# Antibody Fv design against the BRCT domain of Mycobacterium leprae DNA ligase

Target sequence: SVLPTCEGLTIVVTGSLAGFSRDDAKEAIVARGGKVAGSVSKKIAYVVVGDLPGYKYDKAVELGVPILNEDGFRLLLEQGPPVQQVVD

Starting Fv, with each chain numbered sequentially: VH: EVQLQQSGAELVKPGASVKLSCTASGFTDDEFYLHWVKQRPEQGLEWIGRIDTEDGDTKYDPKFQGKATITADTSSNTAYLQLSSLTSEDTAVYYCARSLPMQYWGQGTTLTVSS VL: DIVLTQSQKFMSTSVGDRVSVTCKASQNVGINLAWYQQKPGQSPKALIYSASFRHSGVPDRFTGSGSGTDFTLTISNVQSEDLAEYFCQQLRSGTRTFGGGTKLEIK

Predicted starting complex, target first:
Amino acid sequence: SVLPTCEGLTIVVTGSLAGFSRDDAKEAIVARGGKVAGSVSKKIAYVVVGDLPGYKYDKAVELGVPILNEDGFRLLLEQGPPVQQVVD
Amino acid sequence: EVQLQQSGAELVKPGASVKLSCTASGFTDDEFYLHWVKQRPEQGLEWIGRIDTEDGDTKYDPKFQGKATITADTSSNTAYLQLSSLTSEDTAVYYCARSLPMQYWGQGTTLTVSS
Amino acid sequence: DIVLTQSQKFMSTSVGDRVSVTCKASQNVGINLAWYQQKPGQSPKALIYSASFRHSGVPDRFTGSGSGTDFTLTISNVQSEDLAEYFCQQLRSGTRTFGGGTKLEIK
Repeated sequence: SVLPTCEGLTIVVTGSLAGFSRDDAKEAIVARGGKVAGSVSKKIAYVVVGDLPGYKYDKAVELGVPILNEDGFRLLLEQGPPVQQVVD
Repeated sequence: EVQLQQSGAELVKPGASVKLSCTASGFTDDEFYLHWVKQRPEQGLEWIGRIDTEDGDTKYDPKFQGKATITADTSSNTAYLQLSSLTSEDTAVYYCARSLPMQYWGQGTTLTVSS
Repeated sequence: DIVLTQSQKFMSTSVGDRVSVTCKASQNVGINLAWYQQKPGQSPKALIYSASFRHSGVPDRFTGSGSGTDFTLTISNVQSEDLAEYFCQQLRSGTRTFGGGTKLEIK
């Protein structure tokens, strides 16, 4: 079994990922307690951006939705959302 | 083959209005942001504004509020830029662009405002 | 109101060199910055989005880096066809301003 690192998160994937098919990315998110959405809204936790992203990238930027590249997506799947860094 | 085709060059007098067009072909996505950009000779690029074709929402750089109006007709895949109260400062090449946020650019339309 | 400053208006280099074009934002834009190339007589061409993500078809000698307020476009192994003007653009919500441009001359 996998850790529920995406529990409570709704995620949008846009563009093409080198290490994941569209189905693989969806399965990875769902297996970890997350949901995949087709549209970007302020309720989306992350937009995962592969090659040749489109309208969803533009919408995420305008709405201030966090954006992850593929490496960031892998980290999310493995460790869950990053904790806020401690600053002095 | 994807293409943004812009309307032809315009020569207009000060005080007039003009409406430039940008027609998309070969794209498969139904929703997009379409941007307009101004470039005066030997100068940089100025973002005018964009329209979100999903809901018709527009945003403009404050410098173009009242000068520019962006519209779109999704049935013809065409976006428009209307410029009002033209002055010599409006003489420029105008580009349309879309996606990422501006991966695809039209060929530009030259507008000359001259008495 | 976010101002992007490209401090060098002109740069000159030679084929095979490495050159860096800089862009400084007046406010934190995170990674919401893009780079464009405009060759003489042509429309701009997108190079980089999200500070470091290369558009499809862009040679890997073009590299974007930086975050926050300080950004760099690095061109390694410069080629004669890289003669162009280079613009940064901030993509943070609201207006989407461009930097003033940097003209790269190839000897």

All structures and binding effects described here come from computed models of the complex and their evaluation, not from experiment.

## Heavy-chain contacts with the target helix and adjoining loop

The first mutant combines heavy-chain Y33->W and R50->D. In the starting design, Y33 in CDR-H1 lies against target Y55, D58, K59 and E62 and hydrogen-bonds to E62, while R50 in CDR-H2 forms a salt bridge with the same glutamate. The pair is predicted to be strongly deleterious, and no reliable binding arrangement emerges. Aspartate probably turns an attraction to E62 into repulsion, and tryptophan lacks the tyrosine hydroxyl, but the two effects cannot be separated.

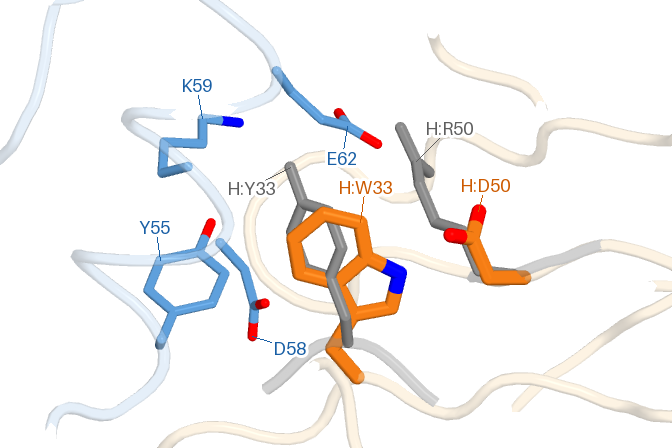
Heavy-chain Y33->W and R50->D are overlaid on the earlier pose near target Y55, D58, K59 and E62, with old side chains gray, new ones orange and target residues blue. Here and below, any dashes link polar atoms that lie close in one sampled model; the discussion ignores those that don't recur across predictions.

The next mutant carries heavy-chain E31->K and L100->F. E31 touches target Y55, and L100 in CDR-H3 rests on target P53 and Y57. Together the swaps are predicted to be beneficial, and both are kept. K31 still meets Y55, while F100 extends the contact to target L52 and G54, and heavy-chain P101 now reaches Y57. The larger ring may cover this mostly nonpolar patch more fully, although K31 could also contribute.

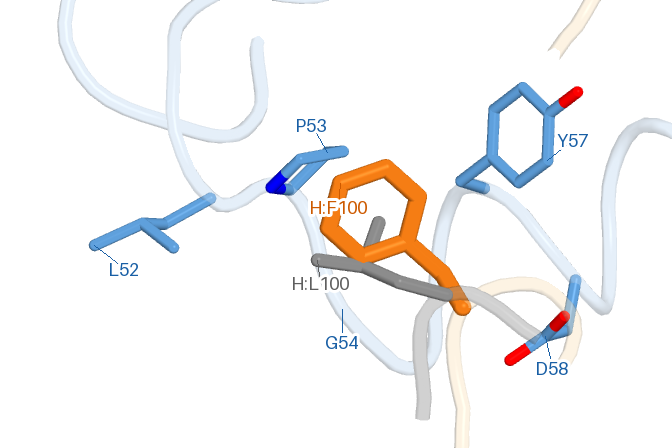
Heavy-chain L100->F is shown with target L52, P53, G54, Y57 and D58.

Heavy-chain R50->L, K59->E and S99->P are then applied to the best design so far. R50 pairs with target E62, heavy-chain K59 grazes that residue, and S99 lightly touches target D58. The prediction is strongly deleterious, with no dependable placement of the Fv. Likely liabilities are the lost salt bridge, a new negative charge near E62 and a proline that constrains CDR-H3.

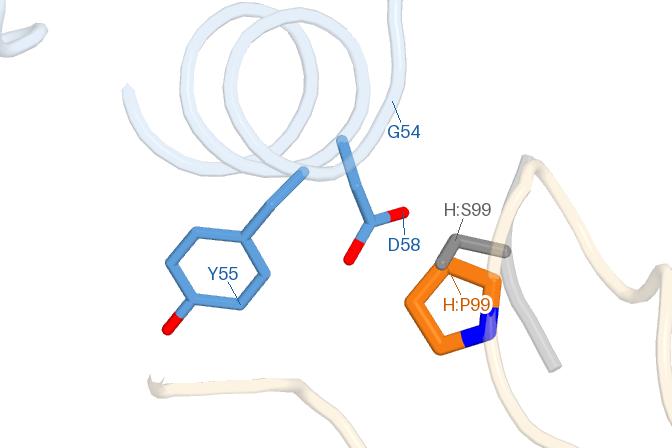
Heavy-chain S99->P is shown with target G54, Y55 and D58.

Another mutant pairs heavy-chain D29->E with P101->G. D29 has no consistent target contact, and P101 lies against target Y57. This combination is predicted to be beneficial and becomes the best design so far. The longer E29 reaches target G54 and Y55 and hydrogen-bonds to the Y55 backbone, while the G101 backbone hydrogen-bonds to target D58. Glycine offers flexibility and an amide hydrogen that proline lacks, which may permit that bond. Either swap could account for the gain.

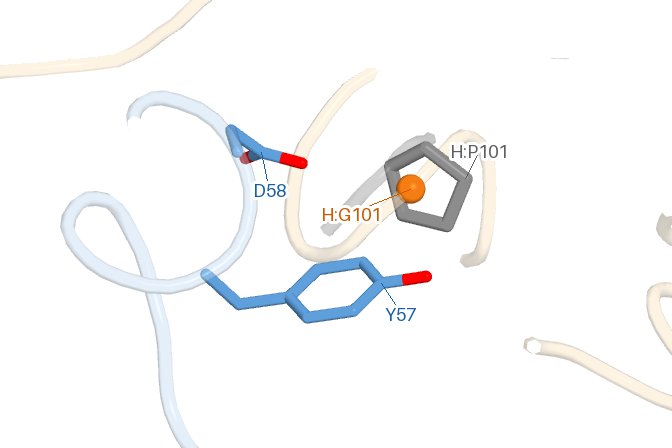
Heavy-chain P101->G is shown with target Y57 and D58.

Heavy-chain S99->I and G101->R replace two small residues near target D58, which S99 brushes and G101 binds through its backbone. The mutant is predicted to be strongly deleterious, and its docking is uncertain. Arginine could in principle pair with D58, but two bulky side chains may crowd the loop or alter its shape.

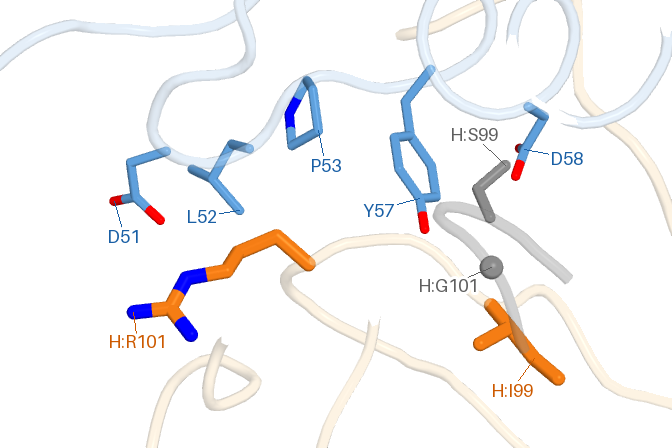
Heavy-chain S99->I and G101->R are overlaid on the earlier pose near target D51, L52, P53, Y57 and D58.

Heavy-chain K31->L and K59->Y remove one lysine that rests on target Y55 and another at the edge of target E62. A strongly deleterious effect is predicted, and the model finds no convincing complex. Losing positive charge near the acidic side chains of the helix may matter, but these modest contacts do not explain so large an effect.

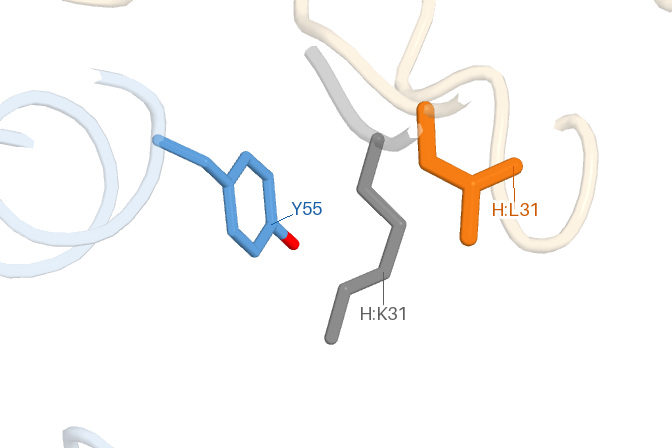
Heavy-chain K31->L is overlaid on the earlier pose beside target Y55.

## The light chain and CDR-H3 around target Y57 and V61

Light-chain Y49->F and L91->I alter a framework residue that touches target Y57 and a CDR-L3 residue that touches target V61. These swaps are predicted to be neutral and are not retained. F49 contacts target P53 and Y57, and I91 still meets V61. Both preserve size and nonpolar surface, which suggests that the Y49 hydroxyl and the exact branching at position 91 matter little here.

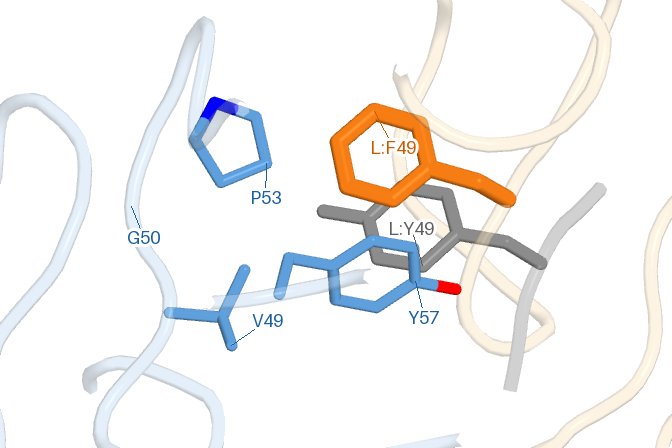
Light-chain Y49->F is shown with target V49, G50, P53 and Y57.

The following mutant joins heavy-chain G101->F, at the backbone bond to target D58, with light-chain F53->Y, at a CDR-L2 contact with target N69. The predicted effect is deleterious, and the Fv shifts on the target. F101 touches target V61 instead of bonding to D58, and Y53 makes no stable contact. Heavy-chain F100 leaves target P53, G54 and Y57 for D58. Heavy-chain Y33 gains a hydrogen bond to target E62, but heavy-chain D52 also approaches this like charge. Bulk at position 101 plausibly displaces CDR-H3, although F53->Y is not tested alone.

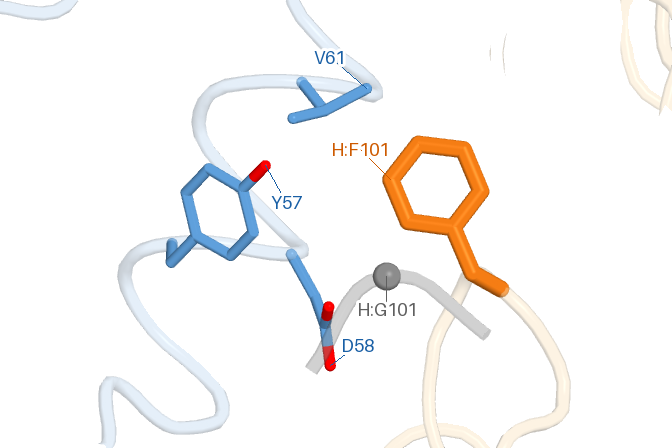
Heavy-chain G101->F is shown with target Y57, D58 and V61.

## The helix face from target Y55 to E62

Heavy-chain Y33->R and G101->A are combined with light-chain S50->I. Y33 spans target Y55, D58, K59 and E62, G101 bonds to D58, and S50 skims target Y57 and I67. This mutant is predicted to be strongly deleterious and yields no trustworthy pose. Arginine may be a poor substitute for a flat ring along the helix, and the other two swaps add bulk where space may be limited.

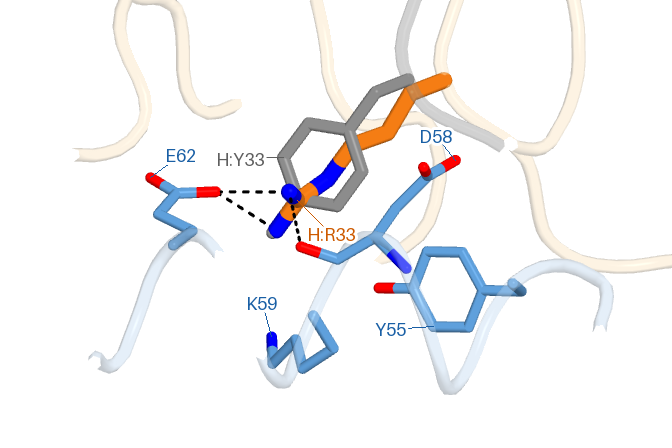
Heavy-chain Y33->R is shown with target Y55, D58, K59 and E62.

A broader mutant carries heavy-chain Y33->K, R50->K and E54->L with light-chain G94->K. Y33 covers the helix, R50 pairs with target E62, E54 touches and hydrogen-bonds to target Y55, and G94 is marginally in contact with target V61 and E62. The set is predicted to be strongly deleterious, leaving the binding mode unresolved. Added positive charge near E62 does not appear to compensate for the missing ring, arginine geometry and hydrogen bond to Y55.

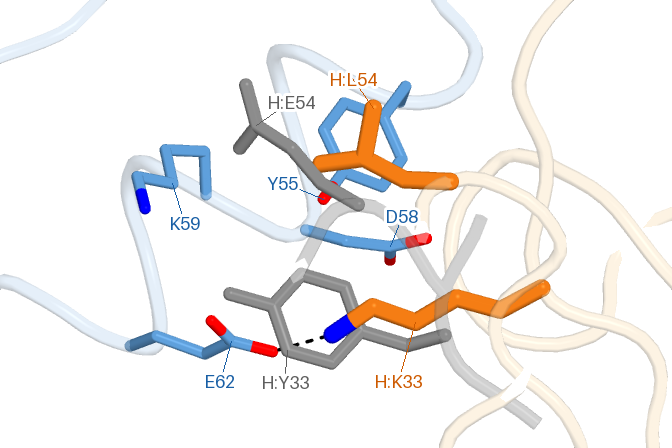
Heavy-chain Y33->K and E54->L are shown with target Y55, D58, K59 and E62.

Heavy-chain R50->W and S99->G change the salt-bridge partner of target E62 and the serine bordering target D58. Here too the prediction is strongly deleterious, with no well-defined complex. Tryptophan cannot form the ion pair, and glycine may loosen CDR-H3. Aspartate, leucine, lysine and tryptophan all fare poorly at position 50, suggesting a need for arginine itself, though each comes with other swaps.

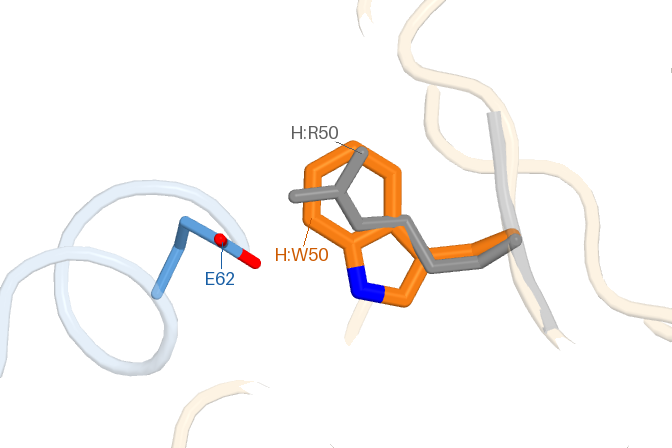
Heavy-chain R50->W is overlaid on the earlier pose beside target E62.

Heavy-chain E29->M, Y33->K and F100->L are tested together. E29 contacts target G54 and bonds to the Y55 backbone, Y33 lies along the helix, and F100 covers target P53, G54 and Y57. The combination is predicted to be strongly deleterious, and the Fv cannot be placed reliably. Because the starting design accommodates L100 and lacks the E29 contacts, loss of Y33 is the likeliest main cause.

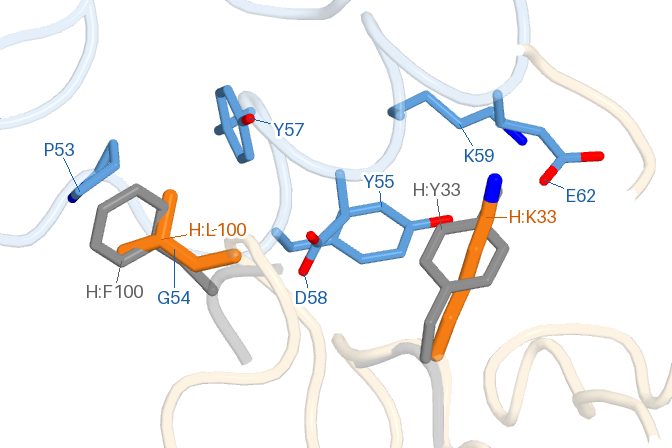
Heavy-chain Y33->K and F100->L are overlaid on the earlier pose near target P53, Y55, Y57, D58, K59 and E62.

## The interface rim and neighboring contacts

Heavy-chain Q103->L is combined with light-chain L91->S and R92->S. Of the old residues, only L91 consistently touches the target, at V61. The mutant is predicted to be strongly beneficial, and all three swaps are carried forward. S91 only grazes V61, while L103 and S92 make no lasting contact. Elsewhere, light-chain Y49 gains target V49, light-chain S56 hydrogen-bonds to target D51, and heavy-chain F100 loses target G54. Smaller CDR-L3 side chains may let the Fv settle differently, but the contacts do not explain the size of the gain.

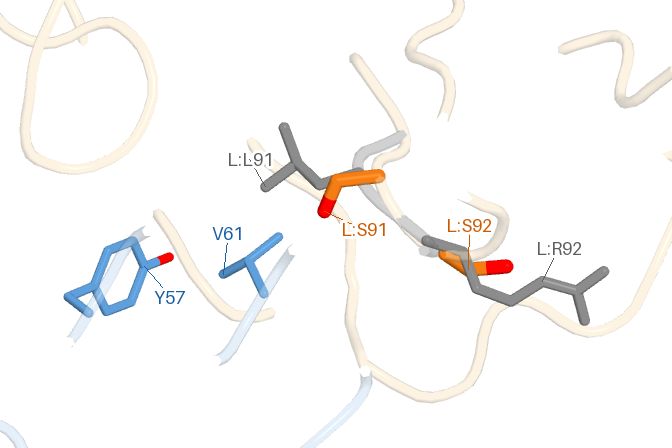
Light-chain L91->S and R92->S are shown with target Y57 and V61.

Heavy-chain K31->W and Y33->K are next joined by light-chain S50->L and S91->A. K31 rests on target Y55 and Y33 on the helix face, while S50 lightly touches target Y57 and I67, and S91 target V61. The outcome is predicted to be strongly deleterious. W31 retains Y55, K33 forms a salt bridge with target E62, L50 presses against Y57 and I67, and A91 still grazes V61. However, the pose moves, breaking the salt bridges from heavy-chain D52 to target K59 and from light-chain R96 to E62. Light-chain Y49 also loses target V49. The new contacts apparently fail to repay the disruption of established ones.

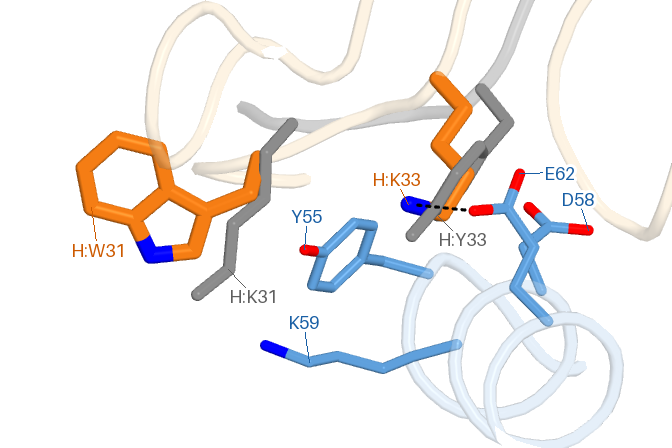
Heavy-chain K31->W and Y33->K are shown with target Y55, D58, K59 and E62.

Heavy-chain G56->M is combined with light-chain G30->N, I31->T and S56->G. Only S56 has a steady target contact, its hydrogen bond to D51. These swaps are predicted to be beneficial and are retained. None of the new residues consistently touches the target, and the D51 bond disappears, while light-chain F53 gains target L68. That bond thus seems dispensable, and the benefit may be an indirect effect of loop shape.

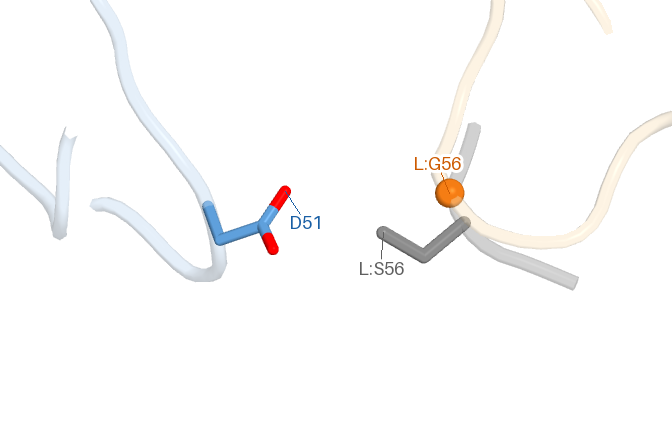
Light-chain S56->G is shown with target D51.

## Interface requirements

This last mutant is the best design overall, with a confidently modelled interface and a large predicted benefit over the start. It carries heavy-chain D29->E, E31->K, G56->M, L100->F, P101->G and Q103->L, and light-chain G30->N, I31->T, S56->G, L91->S and R92->S.

Final Fv sequence: VH: EVQLQQSGAELVKPGASVKLSCTASGFTEDKFYLHWVKQRPEQGLEWIGRIDTEDMDTKYDPKFQGKATITADTSSNTAYLQLSSLTSEDTAVYYCARSFGMLYWGQGTTLTVSS VL: DIVLTQSQKFMSTSVGDRVSVTCKASQNVNTNLAWYQQKPGQSPKALIYSASFRHGGVPDRFTGSGSGTDFTLTISNVQSEDLAEYFCQQSSSGTRTFGGGTKLEIK

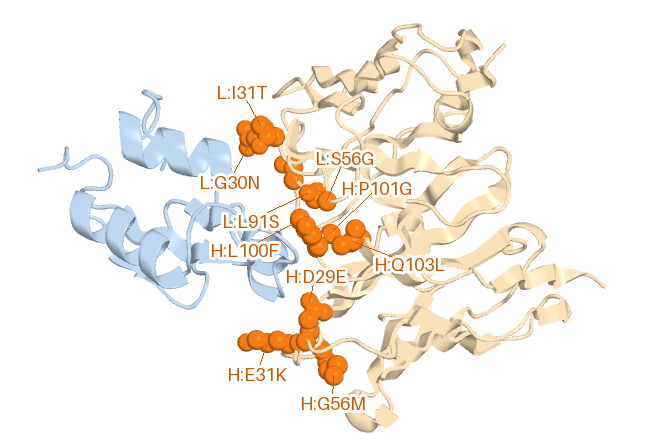
The final complex is shown with the target pale blue, the binder pale orange and side chains that differ from the start as orange spheres.

The predictions favor aromatic packing bordered by complementary charges. On the helix, they favor tyrosine at heavy-chain 33, with arginines at heavy-chain 50 and light-chain 96 pairing with target E62. Heavy-chain D52 pairs with target K59 and, like heavy-chain E54, hydrogen-bonds to target Y55, which also supports heavy-chain K31.

Around target V49 and Y57, the favored residues are aromatic: phenylalanine at heavy-chain 100 and tyrosine or phenylalanine at light-chain 49. Light-chain F53 covers target I67, L68 and N69. Glycine at heavy-chain 101 suits a close backbone approach to target D58, and serines are favored at light-chain 91 and 92.

The predictions disfavor replacing heavy-chain Y33, R50 or S99, enlarging heavy-chain G101 or light-chain S50, and bringing acidic groups near target E62. Since every mutant contains several swaps, these preferences are inferred from combinations.